# Tracing mutations in an antibody Fv against Q9H9L3

The target was the protein with UniProt accession Q9H9L3, or possibly one domain of it.

Target sequence: PRKMVAIDCEMVGTGPKGHVSSLARCSIVNYNGDVLYDEYILPPCHIVDYRTRWSGIRKQHMVNATPFKIARGQILKILTGKIVVGHAIHNDFKALQYFHPKSLTRDTSHIPPLNRKADCPENATMSLKHLTKKLLNRDIQVGKSGHSSVEDAQATMELYKLVEVEWEEHLARNPP

Starting Fv, numbered sequentially along each chain: VH: QVQLVQSGAEVKKPGASVKVSCKASGYTFTDYYMHWVRQAPGQGLEWVGWIDPDSGGTLYAQKFEGRVTMTRDTSISTAYMELSRLRSDDTAVYYCARGDYSYGYEFDLWGRGTLVTVSS VL: QAVLTQPPSVSGAPGQRVTISCTGSSSNIGAGYDVYWYQQLPGTAPKLLIYDNSNRPSGVPDRFSGSKSGTSASLAITGLQAEDEADYYCQSYDFSLEAWVFGGGTQLTVL

The two are predicted to dock like this:
């Protein structure tokens, strides 16, 4: 059996008018929710918009942040060979400039049985906050200080566990 | 019509540089990665690298690191590959190909290729 | 020294079945990365034939099929036709090289 981890990333705005999303924090947790990695990451280009209300990233976090290339190497070493769970996870992989095998990827924003448990349309894209409230009776992303990527990664893993047996069996019968 | 249109053939001397362009039309340029793949005469396909047109982020095959630069201009939906310090064994057809990054990574659309000839 | 190994050539008569193998390693196909197949007719750009190991894009006939097992993949072509005469390349991602890798190519001759 392959090991399973959950990942969540926070982005800041770079490029013209701050429209490009660049990685500024990454958190990875194991199956039990223990933190395996949690680092602030310095993007390779100028930060135009810290997006603090959502990202939780402030200028002080960047002073001693790990440069992107180094952080990416550390993160990829953790992800390689594992089932990786995330929410809208392709955005995280894009920010990491990384290709993870489709067969080892689990996206809680795109799992019909999970939506069904939340009494949501099976094909709707539901926010992590909504699913977490409905299915775990927990409020995340509370306040105006920004999201916690540790909190979000932990919630994502807990959500996946609710459908893990059903969804893993489905994927085994219907390989990607 | 969905297509990738590449610049014309180039003839260069060893030590020179070449810059090949690839203009996308019929789809949203920033929604897909752009890959570059080359093929020497009578040889197979060789991946050179990719650029994310949205962020400008790049990754190059180790063999080309230090000699290749990939850029783009989103205002005209065009990707560029520049290869410097050319050698005779860089003679090849250079293709651009778009690739998905969400759930599949297939190169589903290719340009027709640009022949770059490096000779004395 | 191609990362993915294909036979250099295969042949078959019209109507017959051929297979083309693609052998990788633990850092690519064996790590779970999918296999993609491209057809290249003489003088043209490659064309996507199979994606995600076994899926066909619209317009590709069902006589083309793909499979993956362990560190290897296979393209099968049934009911061979003259227009199938082409070069065929497998492709996958290698996490150790951080690179998309192709097989060396297989020249299919229809007798």

All structures and changes in binding described here were predicted and scored by a computational model, and none was measured.

## Mutant 1

VH received phenylalanine in place of Leu59, glutamate in place of Gly99 and glycine in place of Asp100. The mutant ranked far worse than the starting design.

Leu59, in CDR-H2, had only grazed target Arg72, and the two CDR-H3 residues had made no consistent contact. The model could not place the mutant reliably, so contacts do not explain the loss. Removing one glycine and adding another may have reshaped the loop.

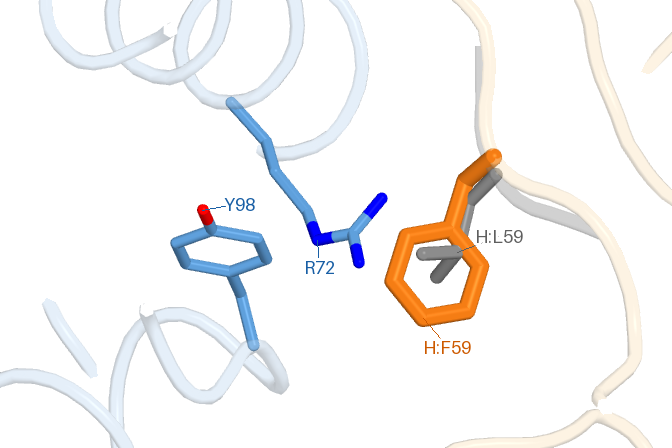
Phenylalanine (orange) in place of VH Leu59 (gray), with target Arg72 and Tyr98 (blue) and the old binder laid onto the new pose. These views use one predicted model apiece and draw its polar contacts as dashes; the discussion ignores those that don't recur across predictions.

## Mutant 2

With phenylalanine in place of both VH Trp50 and VH Leu59, and histidine in place of VH Gly99, the design came out far behind the start in the prediction.

Trp50, in CDR-H2, had rested against target Gln97 and Phe99, and the smaller ring kept neither contact. Phe59 only skimmed the target, while His99 found no lasting partner. The pose shifted, and VH Tyr103 lost its hydrogen bond to target Asp107. Losing the broad indole ring is a plausible cause, although that mutation was not tested alone.

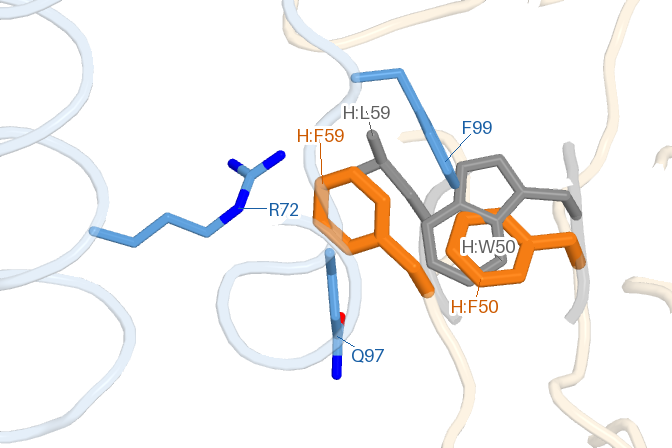
Phenylalanine in place of VH Trp50 and VH Leu59, with target Arg72, Gln97 and Phe99.

## Mutant 3

Methionine in place of VH Tyr103, together with tryptophan in place of VL Tyr93, was computed to be strongly unfavorable relative to the start.

In CDR-H3, methionine traded a hydrogen bond to target Asp107 for packing against target His90, Phe93 and Phe99. In CDR-L3, tryptophan met Phe99 as tyrosine had. The binder moved and gained some contacts, but VH Tyr33 left target Phe99, VH Tyr101 left target Lys94, and VL Tyr33 lost its hydrogen bond to the Phe99 backbone. The new packing apparently did not make up for these losses.

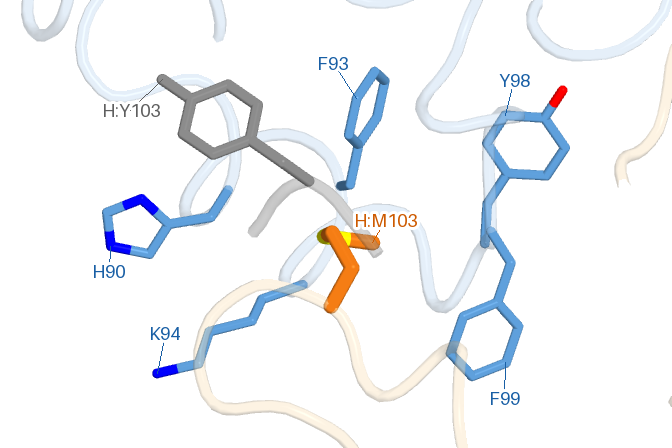
Methionine in place of VH Tyr103, with target His90, Phe93 and Phe99 and the old binder laid onto the new pose.

## Mutant 4

Alanine in place of VL Gly32 ranked better than the start and became the best design so far.

This CDR-L1 glycine had made a backbone hydrogen bond to target Ser103. Alanine instead settled against target Pro101 and Leu104. Its methyl group probably suited these nonpolar side chains, and it may also have made the loop less flexible.

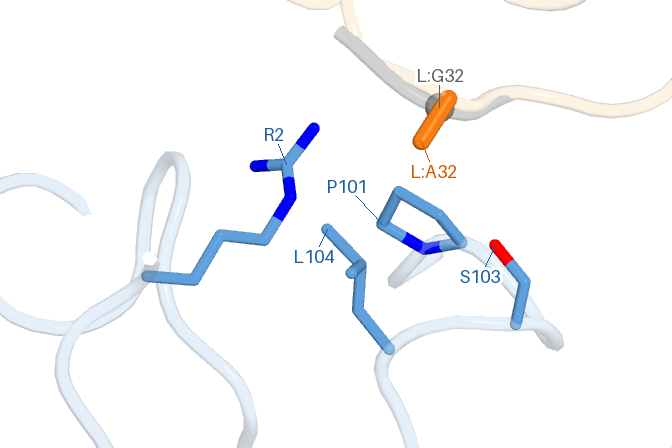
Alanine in place of VL Gly32, with target Pro101, Ser103 and Leu104.

## Mutant 5

This mutant carried phenylalanine in place of VH Leu59, valine in place of VL Ala31 and glycine in place of VL Ala32. By the score, it was probably inferior to mutant 4.

Valine extended the faint contacts of position 31 to target Arg2 and Gly81, without fitting closely anywhere. Glycine gave up the packing against target Pro101 and Leu104, which such glancing contacts may have been unable to replace.

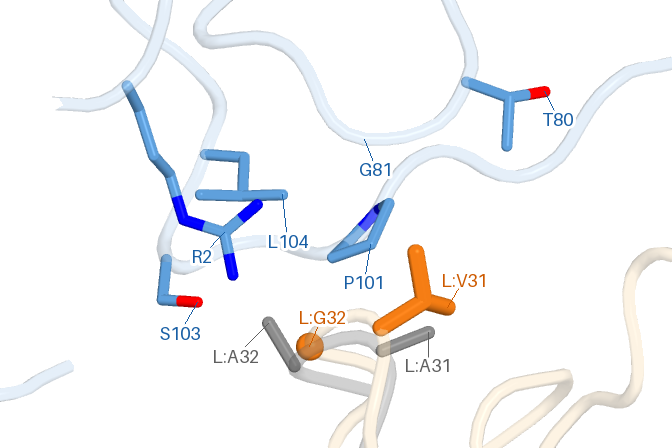
Glycine in place of VL Ala32 and valine in place of VL Ala31, with target Arg2, Gly81, Pro101 and Leu104.

## Mutant 6

Alanine in place of VH Ser55, phenylalanine in place of VH Leu59 and glycine in place of VL Ala32 together ranked far worse than mutant 4.

Both CDR-H2 positions kept their marginal contacts, 55 with target Val20 and 59 with target Arg72 and Gln97. Glycine regained the hydrogen bond to target Ser103 but lost alanine's packing. That exchange may have contributed, though the contacts do not explain why the drop was so large.

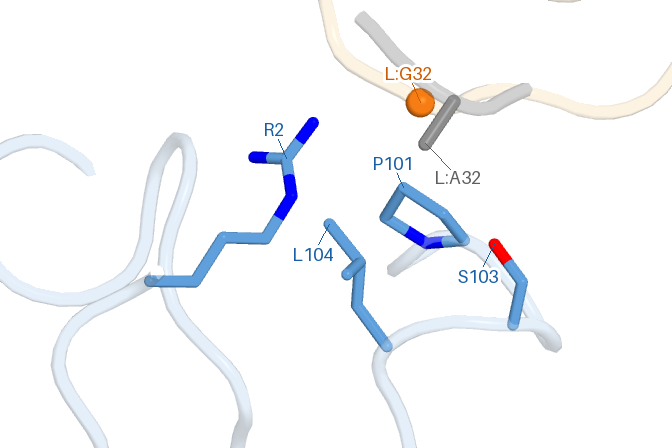
Glycine in place of VL Ala32, with target Pro101, Ser103 and Leu104.

## Mutant 7

Tyrosine in place of VL Asn53 was combined with phenylalanine in place of VH Leu59 and glycine in place of VL Ala32. The set was computed to be probably unfavorable, and mutant 4 remained the best design so far.

The CDR-L2 tyrosine just reached target Pro175 and Pro176, whereas asparagine had lacked a regular partner. Phe59 stayed peripheral. Glycine again exchanged packing for the bond to target Ser103, and VH Tyr103 lost a backbone hydrogen bond to target Lys102. Every return to glycine had pointed the same way, consistent with a preference for alanine.

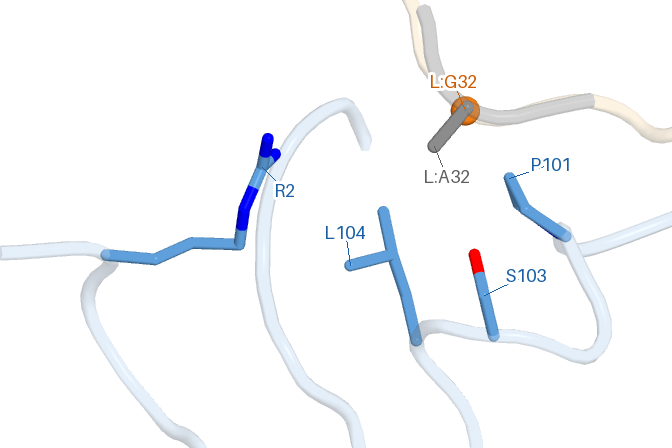
Glycine in place of VL Ala32, beside target Arg2, Pro101, Ser103 and Leu104.

## Mutant 8

Glutamate in place of VL Asp34 came out slightly ahead of mutant 4 in the prediction and was carried forward alongside VL Ala32.

The CDR-L1 aspartate had scarcely reached target Lys102. Glutamate lay against target Pro101 and Lys102 and hydrogen-bonded to the backbone of Lys102 and Ser103. VL Asp52 also gained packing against that lysine. Since the charge was unchanged, the small gain probably came from the reach of one extra methylene group.

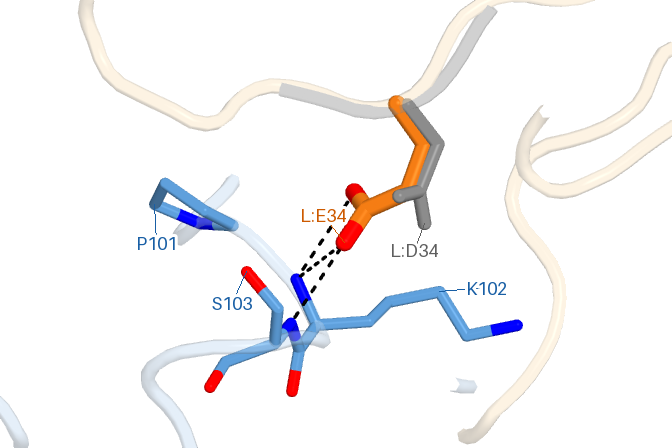
Glutamate in place of VL Asp34, with target Pro101, Lys102 and Ser103.

## Mutant 9

On its own, phenylalanine in place of VH Leu59 ranked about level with mutant 8 and was not kept.

Leucine had brushed target Arg72, and the ring brushed both Arg72 and Gln97. Elsewhere, VH Ser55 closed on target Val20 and VH Tyr103 hydrogen-bonded to target His90, without net benefit. This tolerance suggests that the earlier mutants containing Phe59 had suffered mainly from their other mutations.

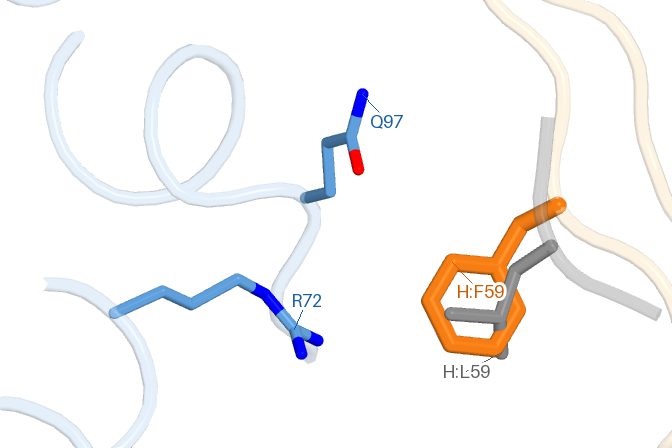
Phenylalanine in place of VH Leu59, with target Arg72 and Gln97.

## Mutant 10

Glutamine in place of VH Asp52 was computed to be roughly neutral, leaving mutant 8 as the best design so far.

A CDR-H2 salt bridge to target Lys94 gave way to a hydrogen bond with that residue's backbone. VH Tyr101, VH Tyr103 and VL Asn53 gained hydrogen bonds to the target, while VH Tyr105 lost its packing against target Lys102. The new bonds may have offset the missing charge pair.

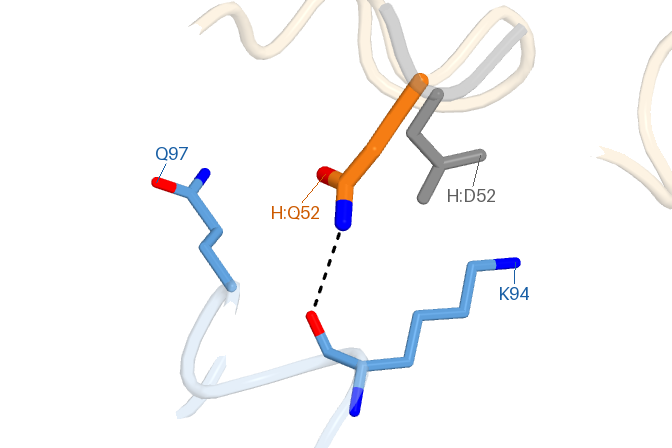
Glutamine in place of VH Asp52, with target Lys94 and Gln97.

## Mutant 11

With lysine in place of VL Asn55, the design was about even with mutant 8 by the score and was set aside.

The CDR-L2 asparagine had lightly touched target Pro176. The longer lysine hydrogen-bonded to the backbone of target Pro175 and Pro176, while VH Tyr105 lost its packing against target Lys102. Chain ends are often mobile and exposed to water, so bonds there may be worth little.

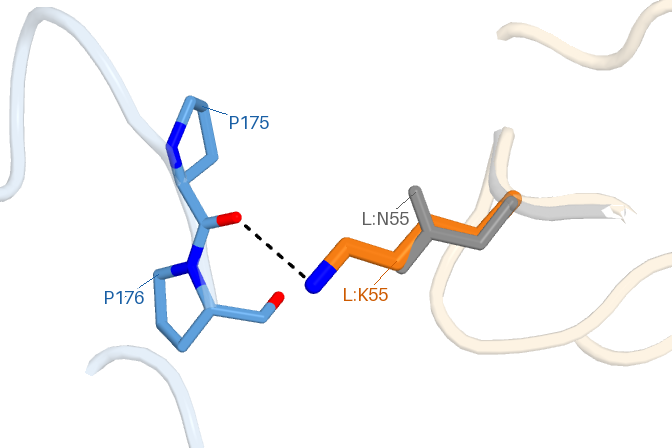
Lysine in place of VL Asn55, with target Pro175 and Pro176.

## Mutant 12

Asparagine in place of VL Ser54 was paired with lysine in place of VL Asn55. The pair ranked about the same as mutant 8 and was not adopted.

Position 54 had no persistent contact with either side chain. Lysine again bonded to the target's last two prolines, but it also sat near target Lys102, whose packing with VH Tyr105 and VL Asp52 was lost. Repulsion between the positive charges may have cancelled any small benefit.

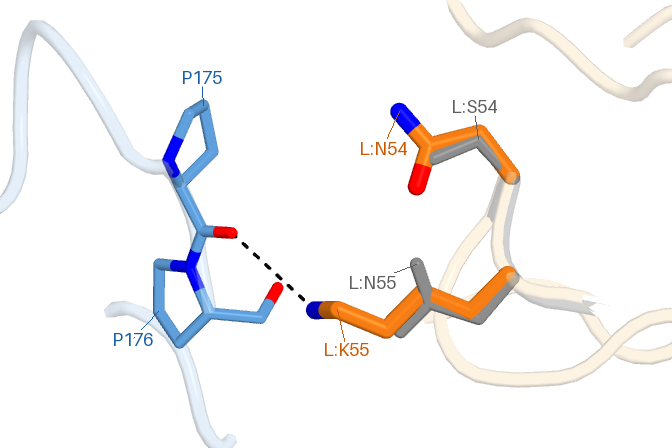
Lysine in place of VL Asn55 and asparagine in place of VL Ser54, with target Pro175 and Pro176.

## Mutant 13

The mutations were phenylalanine in place of VH Leu59, lysine in place of VL Asn55 and isoleucine in place of VL Phe95. The result was superior to mutant 8 by the score and became the best design so far.

In CDR-L3, Phe95 had leaned on target Thr80, whereas isoleucine fitted against target Tyr98. Phe59 and Lys55 made only faint contacts, and each had been neutral alone. The branched aliphatic side chain meeting an aromatic ring is therefore a plausible source of the gain, but it was never isolated, and the combination may have mattered.

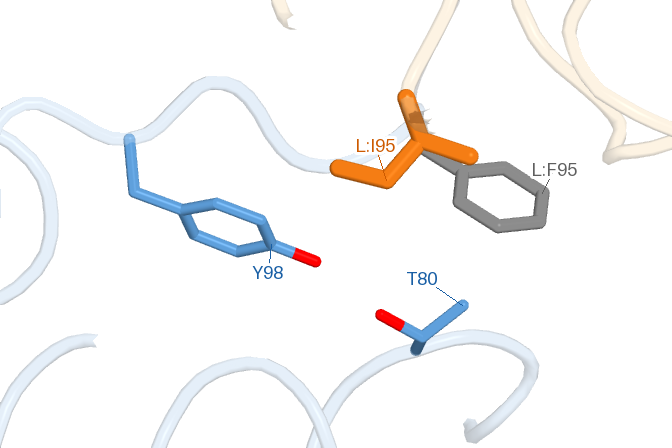
Isoleucine in place of VL Phe95, with target Thr80 and Tyr98.

## Mutant 14

Tyrosine in place of VH Thr58 came out roughly tied with mutant 13 in the prediction and was not retained.

The CDR-H2 threonine had made no sustained contact, and even the larger tyrosine only grazed target Gln97. VL Asn53 gained packing and a hydrogen bond at target Pro176. Both sites seemed too peripheral to matter much.

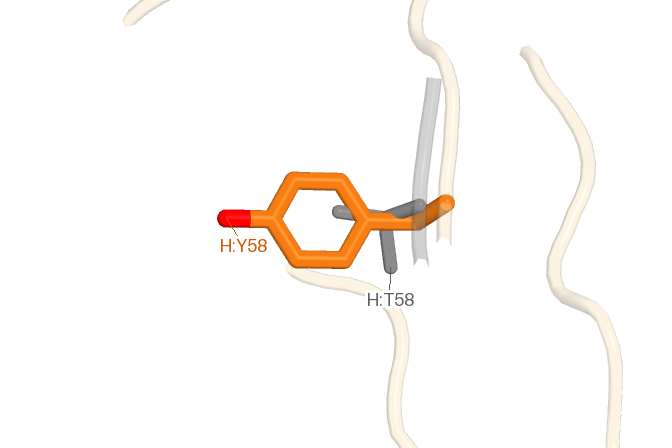
Tyrosine in place of VH Thr58, with no target residue near enough to be drawn.

## Mutant 15

This mutant had asparagine in place of VH Asp31, aspartate in place of VL Glu34 and asparagine in place of VL Lys55. It ranked slightly worse than mutant 13.

Position 31, in CDR-H1, had no stable contact before or after, and position 55 lost only light contact with the target's terminal prolines. The shorter acid at position 34 gave up its packing and hydrogen bonds along target Pro101 to Ser103. That mirrored mutant 8 and most likely explained the small decline.

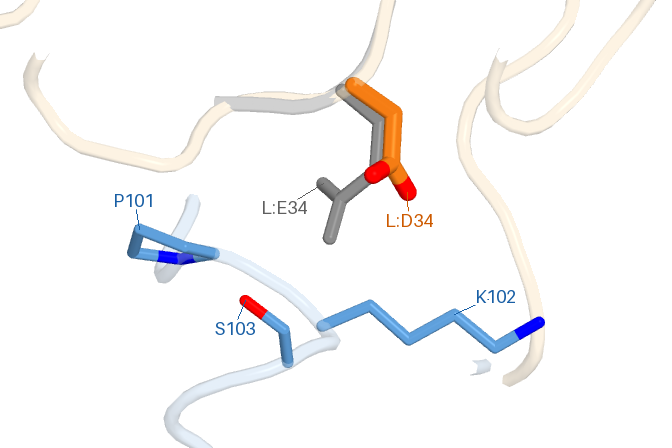
Aspartate in place of VL Glu34, with target Pro101, Lys102 and Ser103.

## The final design and what the target favors

Mutant 13 was the best design overall, ranking far better than the start with a confidently predicted interface. It carried VH Phe59 and VL Ala32, Glu34, Lys55 and Ile95.

Final sequence: VH: QVQLVQSGAEVKKPGASVKVSCKASGYTFTDYYMHWVRQAPGQGLEWVGWIDPDSGGTFYAQKFEGRVTMTRDTSISTAYMELSRLRSDDTAVYYCARGDYSYGYEFDLWGRGTLVTVSS VL: QAVLTQPPSVSGAPGQRVTISCTGSSSNIGAAYEVYWYQQLPGTAPKLLIYDNSKRPSGVPDRFSGSKSGTSASLAITGLQAEDEADYYCQSYDISLEAWVFGGGTQLTVL

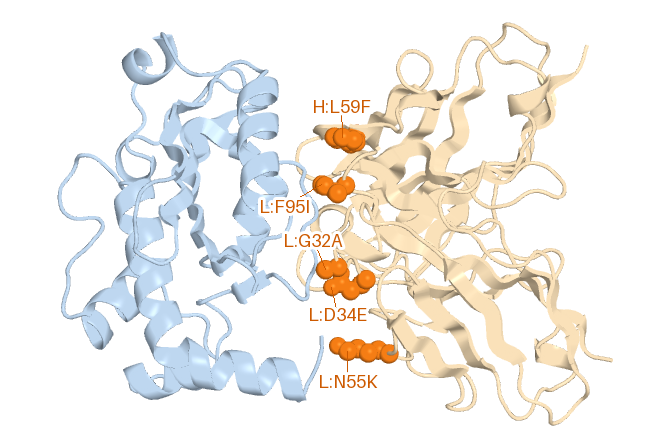
The final complex, with the target in pale blue, the binder in pale orange and side chains that differ from the start as orange spheres.

The predictions favored aromatic side chains around target Phe99, supplied by VH Tyr33, Trp50 and Tyr105 and by VL Tyr33, Tyr93 and Trp100. Acidic residues met the nearby positive charges: VH Asp52 and Asp54 paired with target Lys94, VL Asp52 with target Lys102, and VL Glu98 with target Arg72. Glutamine was tolerated at VH position 52. VH Tyr101, Ser102 and Tyr103 added contacts with target Lys94, His90 and His110, respectively.

Predicted binding improved with modest adjustments of fit in VL. Along target Pro101 to Leu104, the model preferred a small nonpolar side chain at position 32 and, slightly, an acid long enough to reach the backbone at position 34. It also favored the combination that set isoleucine at position 95 against target Tyr98.

The predictions argued against returning VL position 32 to glycine, and against combinations that replaced VH Trp50, Gly99 or Tyr103, although those mutations were not separated from their companions. Larger rings at VH positions 58 and 59, or extra hydrogen bonds to the target's chain end, offered no computed gain by themselves.